Researcher: The binder covers a helical stretch of the Rho-binding antiterminator from Crenobacter, along with nearby strand and loop residues.

Target: MAGENMARPLCCKNPVFQESTMSSTYRPVACDYYSELELTCLSRKRCAIHYHDDAGREFETLARITDLVTRDAQEFAVLDDGGEIRLDRLISVDGKRRADYGEE

Starting binder: GLSVEELIKQHYDLIKEIEKVAPNSKYPYKIKNLIKMITKSNMSEKEKIKLLKLAKKHLKKKLKKFKKQQ

The two are predicted to dock like this:
Amino acid sequence: MAGENMARPLCCKNPVFQESTMSSTYRPVACDYYSELELTCLSRKRCAIHYHDDAGREFETLARITDLVTRDAQEFAVLDDGGEIRLDRLISVDGKRRADYGEE
Amino acid sequence: GLSVEELIKQHYDLIKEIEKVAPNSKYPYKIKNLIKMITKSNMSEKEKIKLLKLAKKHLKKKLKKFKKQQ
């Protein structure tokens, strides 16, 4: 049984297959957008989340944000499926577009 | 139980502590915004209290993290 797959299917990711976009500099989101995300997290609302990945591909998912965490000066939304989205890759959450916010 | 007004006061007391230990942090601004969003919403009083209690729990965790960074 050669090669019987210890190889995992990999939405959770294999760091071995990484493009240079992983190294893109994080820019913090506007403070008022962060507050919006925190309210969404506290409300446990299952909502539409539109985002892009490291390669610039766009995705939508229906999920709850369960936490907002900071690691290595980067901020992430933790989803109820265990996934994480760096906040500057968010396009919109619950119809609230990141580009529309700008208060510090 | 605690009222919305009492919970707001408790948040501001915790915010003052964060401002003392982390004077350059923008987190107090983020939390003041969150409190306004909750209190000015059309939610029932009961839902506002629930969210303010959850927000206070997160604020206490953040304060502990700021204190550890000193």

What does that surface offer?

Modeller: The target's Leu39 and Leu42 form a hydrophobic patch beside the acidic Asp32, Glu36 and Glu38, with Cys31 and Tyr34 further along. The binder's second and third helices lie against it. All structures and binding changes here are computed by a structure prediction model, not measured.

Researcher: The first candidate changes the binder's loop residue Met43 to Tyr and third-helix Lys61 to Arg. Neither had a steady target contact. How is the predicted favourability of binding affected?

Modeller: It goes up, making this the incumbent. Arg61 forms a salt bridge with the target's Asp67, Tyr43 grazes target Ser43, and binder Asn33 settles against target Ser35. Either mutation could be responsible.

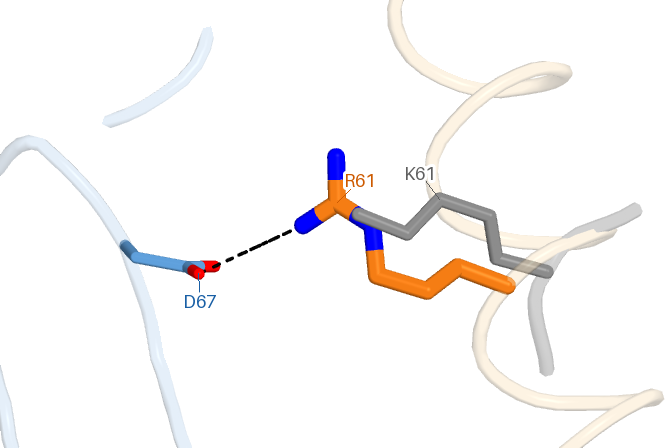
Lys61 to Arg beside target Asp67, with the old side chain gray, the new one orange and target residues blue. Here and below, any dashes link polar atoms that lie close in one sampled model; a bond that most other predictions lack is treated as absent in the text.

Researcher: Second-helix Met37 rests on the target's Ser35, Glu36 and Leu39. Does Met37 to Ile leave predicted affinity intact?

Modeller: Yes, roughly, so the incumbent stays. Ile37 keeps the first two contacts but loses target Leu39. Binder Leu51 picks that up, perhaps compensating.

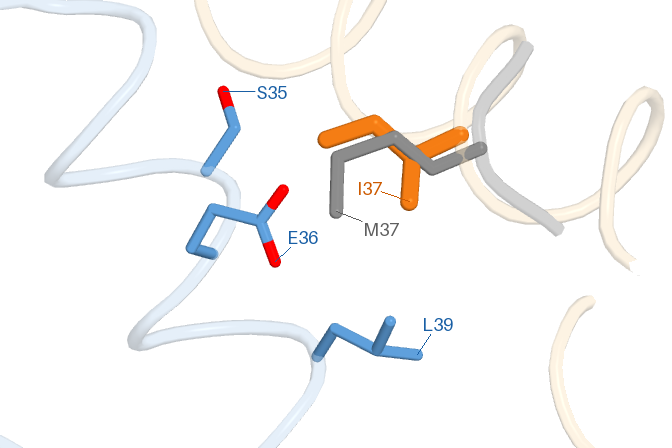
Met37 to Ile, with target Ser35, Glu36 and Leu39.

Researcher: Binder Ile38, in the second helix, brushes target Leu39, and Tyr43 brushes target Ser43. Estimate the effect of Ile38 to Val with Tyr43 to Met.

Modeller: They likely impair binding severely and are discarded. Neither new residue holds a contact, the pose shifts, and hydrogen bonds from binder Tyr27 to target Glu38 and binder Asn33 to target Ser35 disappear. These light contacts may help seat the binder, though the mutations cannot be separated.

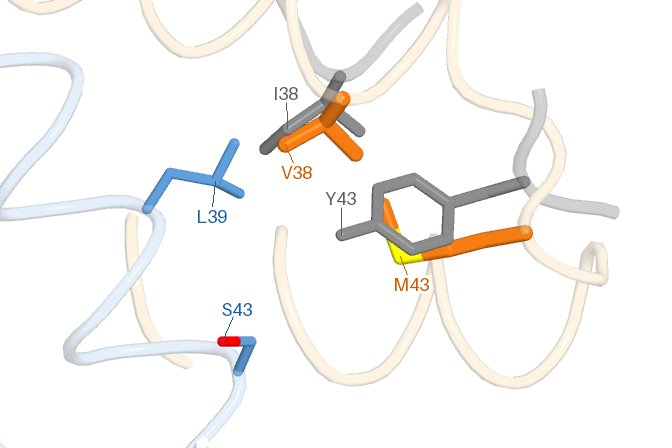
Ile38 to Val and Tyr43 to Met, with target Leu39 and Ser43.

Researcher: In the third helix, Leu54 grazes target Leu42 and His58 packs against it. How does computed binding respond to Leu54 to Ala with His58 to Asn?

Modeller: It becomes more favourable, and this is the new incumbent. Both smaller residues touch target Leu42 lightly, Asn58 also grazes target Glu38, and binder Asn33 gains a hydrogen bond to target Asp32. Less bulk may let the helices settle better.

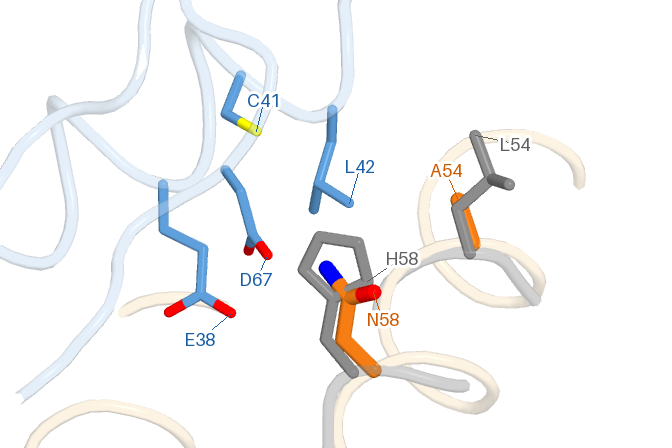
His58 to Asn and Leu54 to Ala, with target Glu38, Cys41, Leu42 and Asp67.

Researcher: In the second helix, Lys30 lies on the target's Cys31 and Tyr34, makes a backbone hydrogen bond with its Ser35 and pairs with its Glu75. Binder Leu34 covers target Glu38, Leu39 and Leu42. Does predicted affinity survive Lys30 to Thr with Leu34 to Asn?

Modeller: No, it drops sharply, so the incumbent stands. The model cannot place this binder reliably. Threonine is short and uncharged, and asparagine is a poor partner for leucines, so either loss could matter.

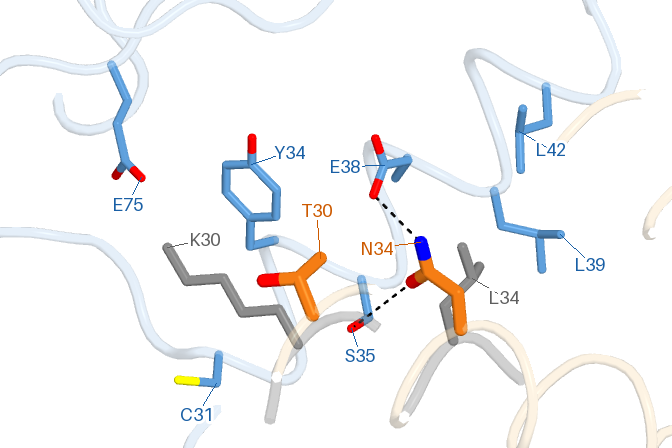
Lys30 to Thr and Leu34 to Asn, with target Cys31, Tyr34, Ser35, Glu38, Leu39, Leu42 and Glu75.

Researcher: Binder Met37 still lies on target Ser35, Glu36 and Leu39. What is your estimate for Met37 to Lys?

Modeller: It likely maintains binding and is not adopted. Lys37 forms salt bridges with target Asp32 and Glu36, but gives up the Leu39 contact, while binder Asn33 loses its bond to Asp32. Gains and losses may cancel.

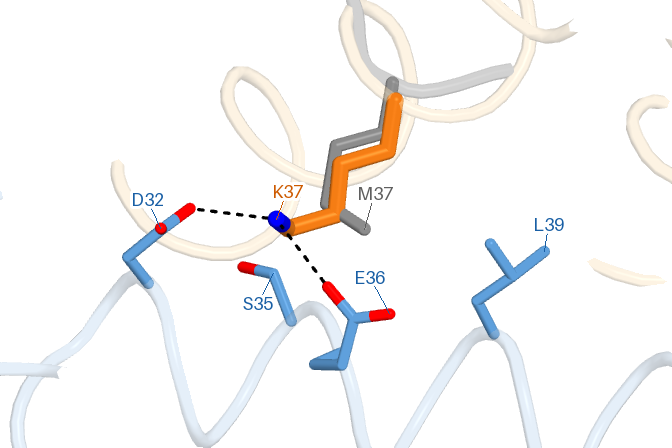
Met37 to Lys, with target Asp32, Ser35, Glu36 and Leu39.

Researcher: Second-helix Tyr29 leans on target Cys31. How does Tyr29 to Arg affect predicted favourability?

Modeller: It goes up, and Arg29 joins the incumbent. It touches the same cysteine, and binder Asn33 loses its bond to target Asp32, so the contacts do not explain the gain. Perhaps a non-aromatic chain fits more easily.

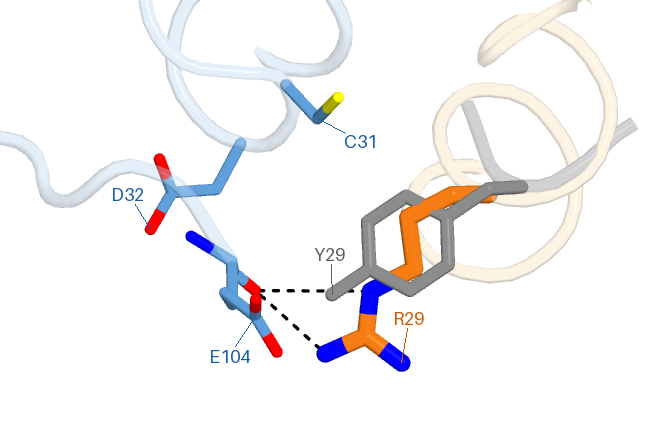
Tyr29 to Arg, with target Cys31, Asp32 and Glu104.

Researcher: Second-helix Lys26 also touches target Cys31, while binder Leu34 covers target Glu38 and both leucines. Is modelled affinity intact after Lys26 to Glu with Leu34 to Val?

Modeller: No, it falls steeply, and both are rejected. Glu26 has no steady contact, and Val34 reaches only target Ser35 and Glu38. New contacts elsewhere, including binder Lys62 with target Asp67, do not compensate. Valine may be too short, and glutamate may be repelled by this acidic surface.

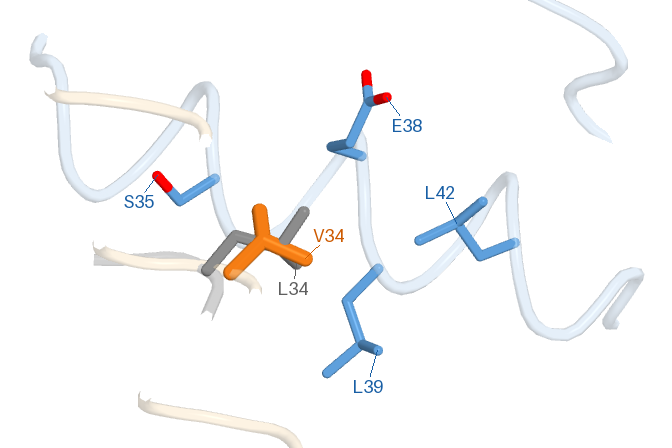
Leu34 to Val, with target Ser35, Glu38, Leu39 and Leu42.

Researcher: Binder Leu34 sits on that same patch, and Ala54 grazes target Leu42. Estimate the effect of Leu34 to Asn with Ala54 to Phe.

Modeller: They likely impair binding badly, leaving the incumbent in place. No dependable pose emerges. Asparagine removes hydrophobic cover, and phenylalanine could crowd a spot where alanine fits.

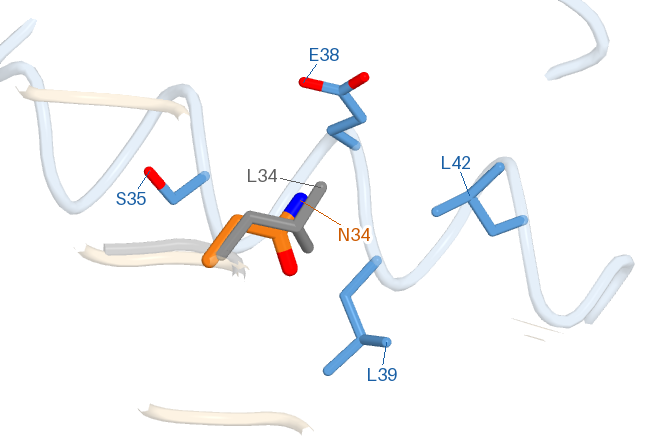
Leu34 to Asn overlaid on the earlier pose, with target Ser35, Glu38, Leu39 and Leu42.

Researcher: Second-helix Tyr27 rests on target Tyr34 and hydrogen bonds to target Glu38. Binder Tyr43 now brushes target Leu39. How do Tyr27 to Phe and Tyr43 to Leu affect computed favourability?

Modeller: It is essentially unaffected, and the incumbent stays. Phe27 keeps the ring contact without the hydrogen bond, suggesting the hydroxyl is dispensable. Leu43 makes no steady contact, and binder Ile38 slips off target Leu39.

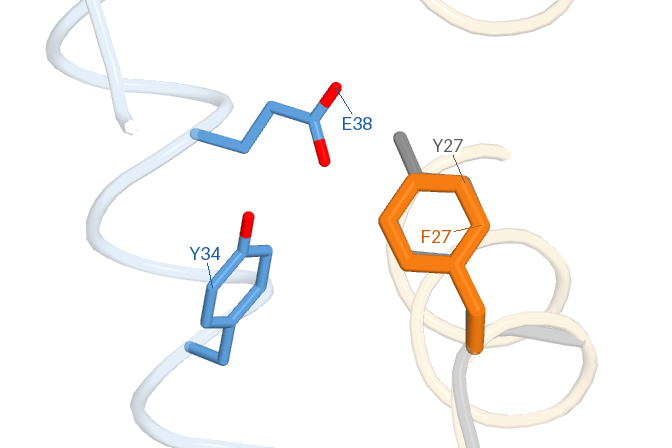
Tyr27 to Phe, with target Tyr34 and Glu38.

Researcher: Binder Arg29 touches target Cys31, and Tyr43 grazes target Leu39. Do Arg29 to Leu and Tyr43 to Arg preserve predicted affinity?

Modeller: Yes, about level, so neither is kept. Leu29 contacts target Cys31 and Glu104, and Arg43 brushes target Leu39 and Ser43. Binder position 29 apparently need not be charged.

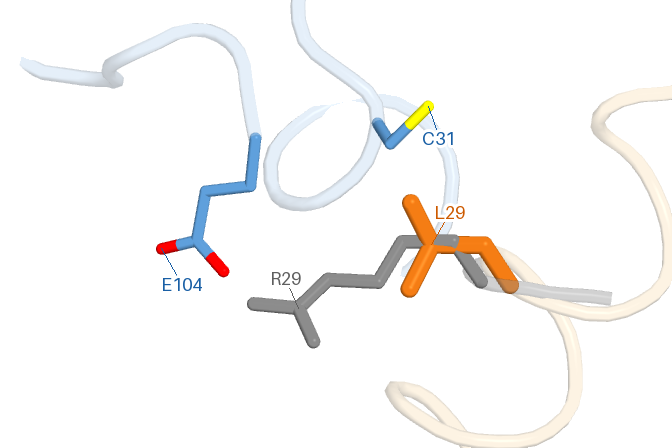
Arg29 to Leu, with target Cys31 and Glu104.

Researcher: Starting again from Arg29 on target Cys31, estimate the effect of Arg29 to Lys.

Modeller: It likely maintains binding, and arginine stays. Lys29 keeps the cysteine contact, reaches target Glu104 and pairs with target Glu103, while binder Lys26 pairs with Glu104. Salt bridges to this probably flexible tail seem to add little.

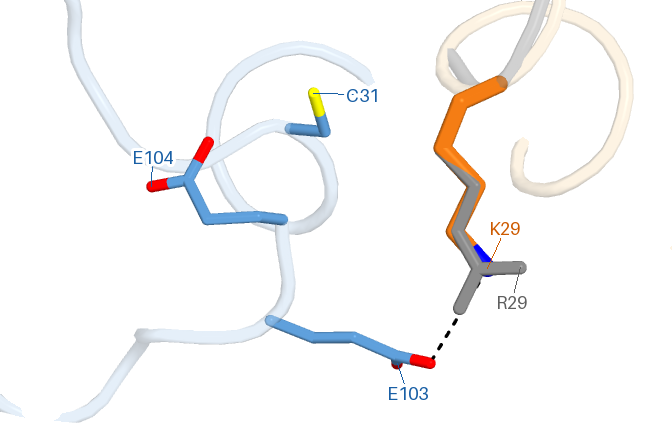
Arg29 to Lys, with target Cys31, Glu103 and Glu104.

Researcher: Third-helix Lys65 just reaches target Thr70. How does Lys65 to His affect modelled favourability?

Modeller: It hardly moves, and the incumbent stands. His65 has no steady contact, so that touch was probably worth little.

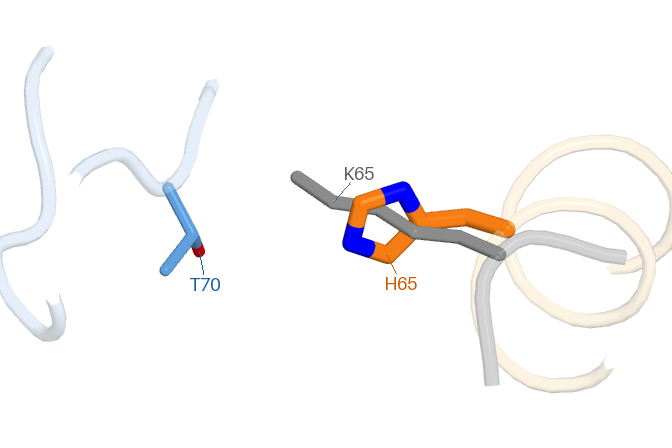
Lys65 to His, with target Thr70.

Researcher: Binder Tyr43 brushes target Leu39, and third-helix Leu51 packs against target Leu42 and Ser43. Does predicted affinity hold with Tyr43 to Phe and Leu51 to Val?

Modeller: No, it drops sharply and both are discarded. The model finds no convincing pose. Since binder position 43 accepts leucine and arginine in other pairs, I suspect valine's shorter reach, though it is not tested alone.

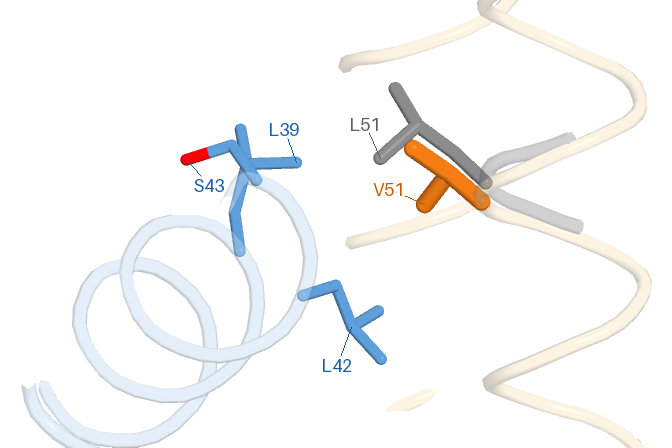
Leu51 to Val overlaid on the earlier pose, with target Leu39, Leu42 and Ser43.

Researcher: Binder Leu34 covers target Glu38, Leu39 and Leu42, and Lys65 grazes target Thr70. Estimate the effect of Leu34 to Asn with Lys65 to Ser.

Modeller: They likely impair binding severely, so the incumbent remains. Again the placement is unreliable. Binder position 65 tolerates histidine, whereas every candidate replacing Leu34 fares badly, which points to the lost leucine.

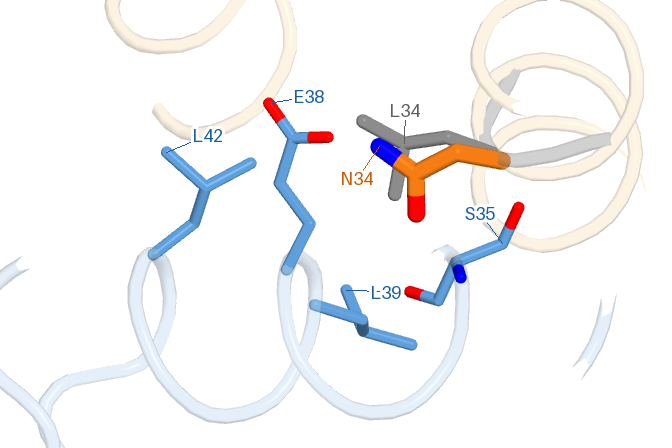
Leu34 to Asn overlaid on the earlier pose, with target Ser35, Glu38, Leu39 and Leu42.

Researcher: Binder Arg61 forms a salt bridge with target Asp67. How does Arg61 to Lys affect predicted favourability?

Modeller: It is about unchanged, and arginine is retained. Lys61 makes no steady contact, so the bridge appears optional in this background and may not explain the first candidate's gain.

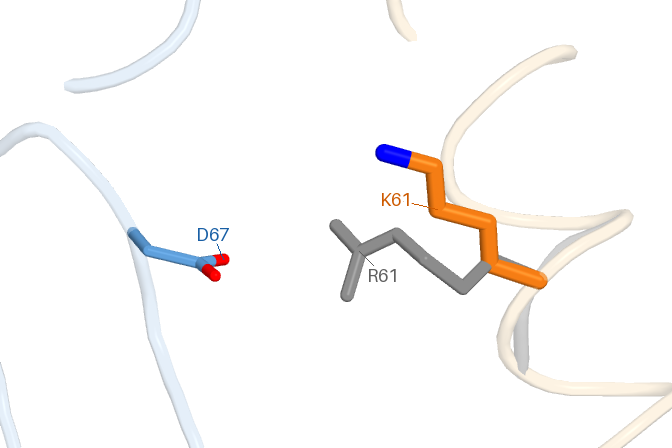
Arg61 to Lys, with target Asp67.

Researcher: Binder Leu51 rests on target Leu42 and Ser43. Does Leu51 to Phe leave computed affinity intact?

Modeller: Yes, roughly, and the incumbent stays. Phe51 keeps both contacts, although binder Met37 and Ile38 lose touch with target Leu39. A larger hydrophobic residue seems to fit without adding anything.

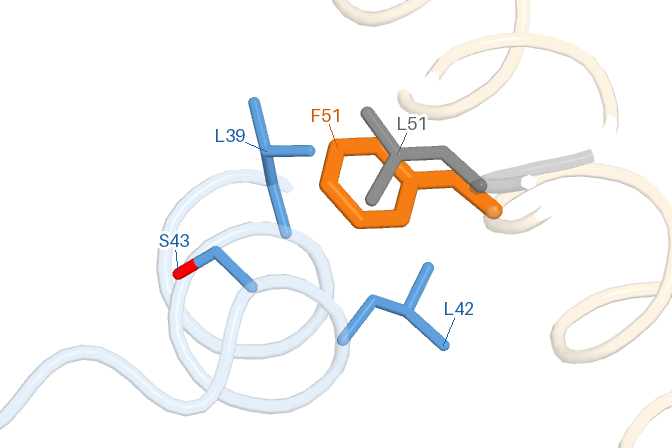
Leu51 to Phe, with target Leu39, Leu42 and Ser43.

Researcher: Which design is best overall?

Modeller: The one carrying Tyr29 to Arg, Met43 to Tyr, Leu54 to Ala, His58 to Asn and Lys61 to Arg. It is predicted to bind far better than the start, with a confidently modelled interface.

Final binder: GLSVEELIKQHYDLIKEIEKVAPNSKYPRKIKNLIKMITKSNYSEKEKIKLLKAAKKNLKRKLKKFKKQQ

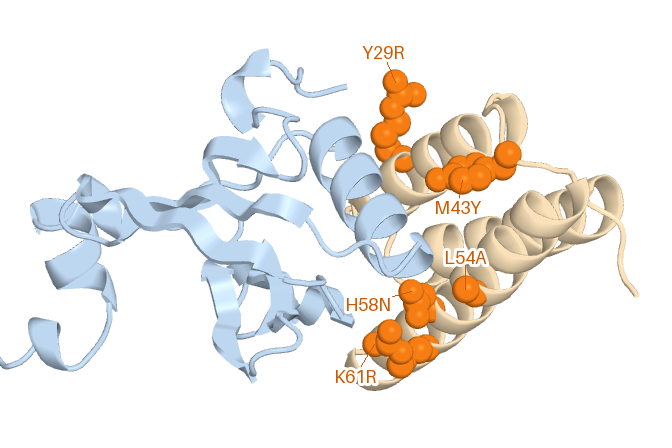
The final complex, with the target pale blue, the binder pale orange and side chains that differ from the start as orange spheres.

Researcher: What does this target want from a binder?

Modeller: The predictions favour hydrophobic cover for its Leu39 and Leu42: leucine at binder position 34, leucine or phenylalanine at 51, and isoleucine at 38. Around the target's Cys31 and Tyr34, they favour keeping binder Lys26, an aromatic ring at 27, and Lys30, which also pairs with target Glu75. Binder position 29 does better with arginine than tyrosine, and lysine or leucine appears to serve equally. Small residues at 54 and 58 help as a pair, while 37, 61 and 65 tolerate change.

They argue against shorter side chains at binder positions 30, 34, 38 and 51, an acid at 26 and a bulky ring at 54, although each warning comes from paired mutations. Extra salt bridges around the rim bring no clear predicted gain.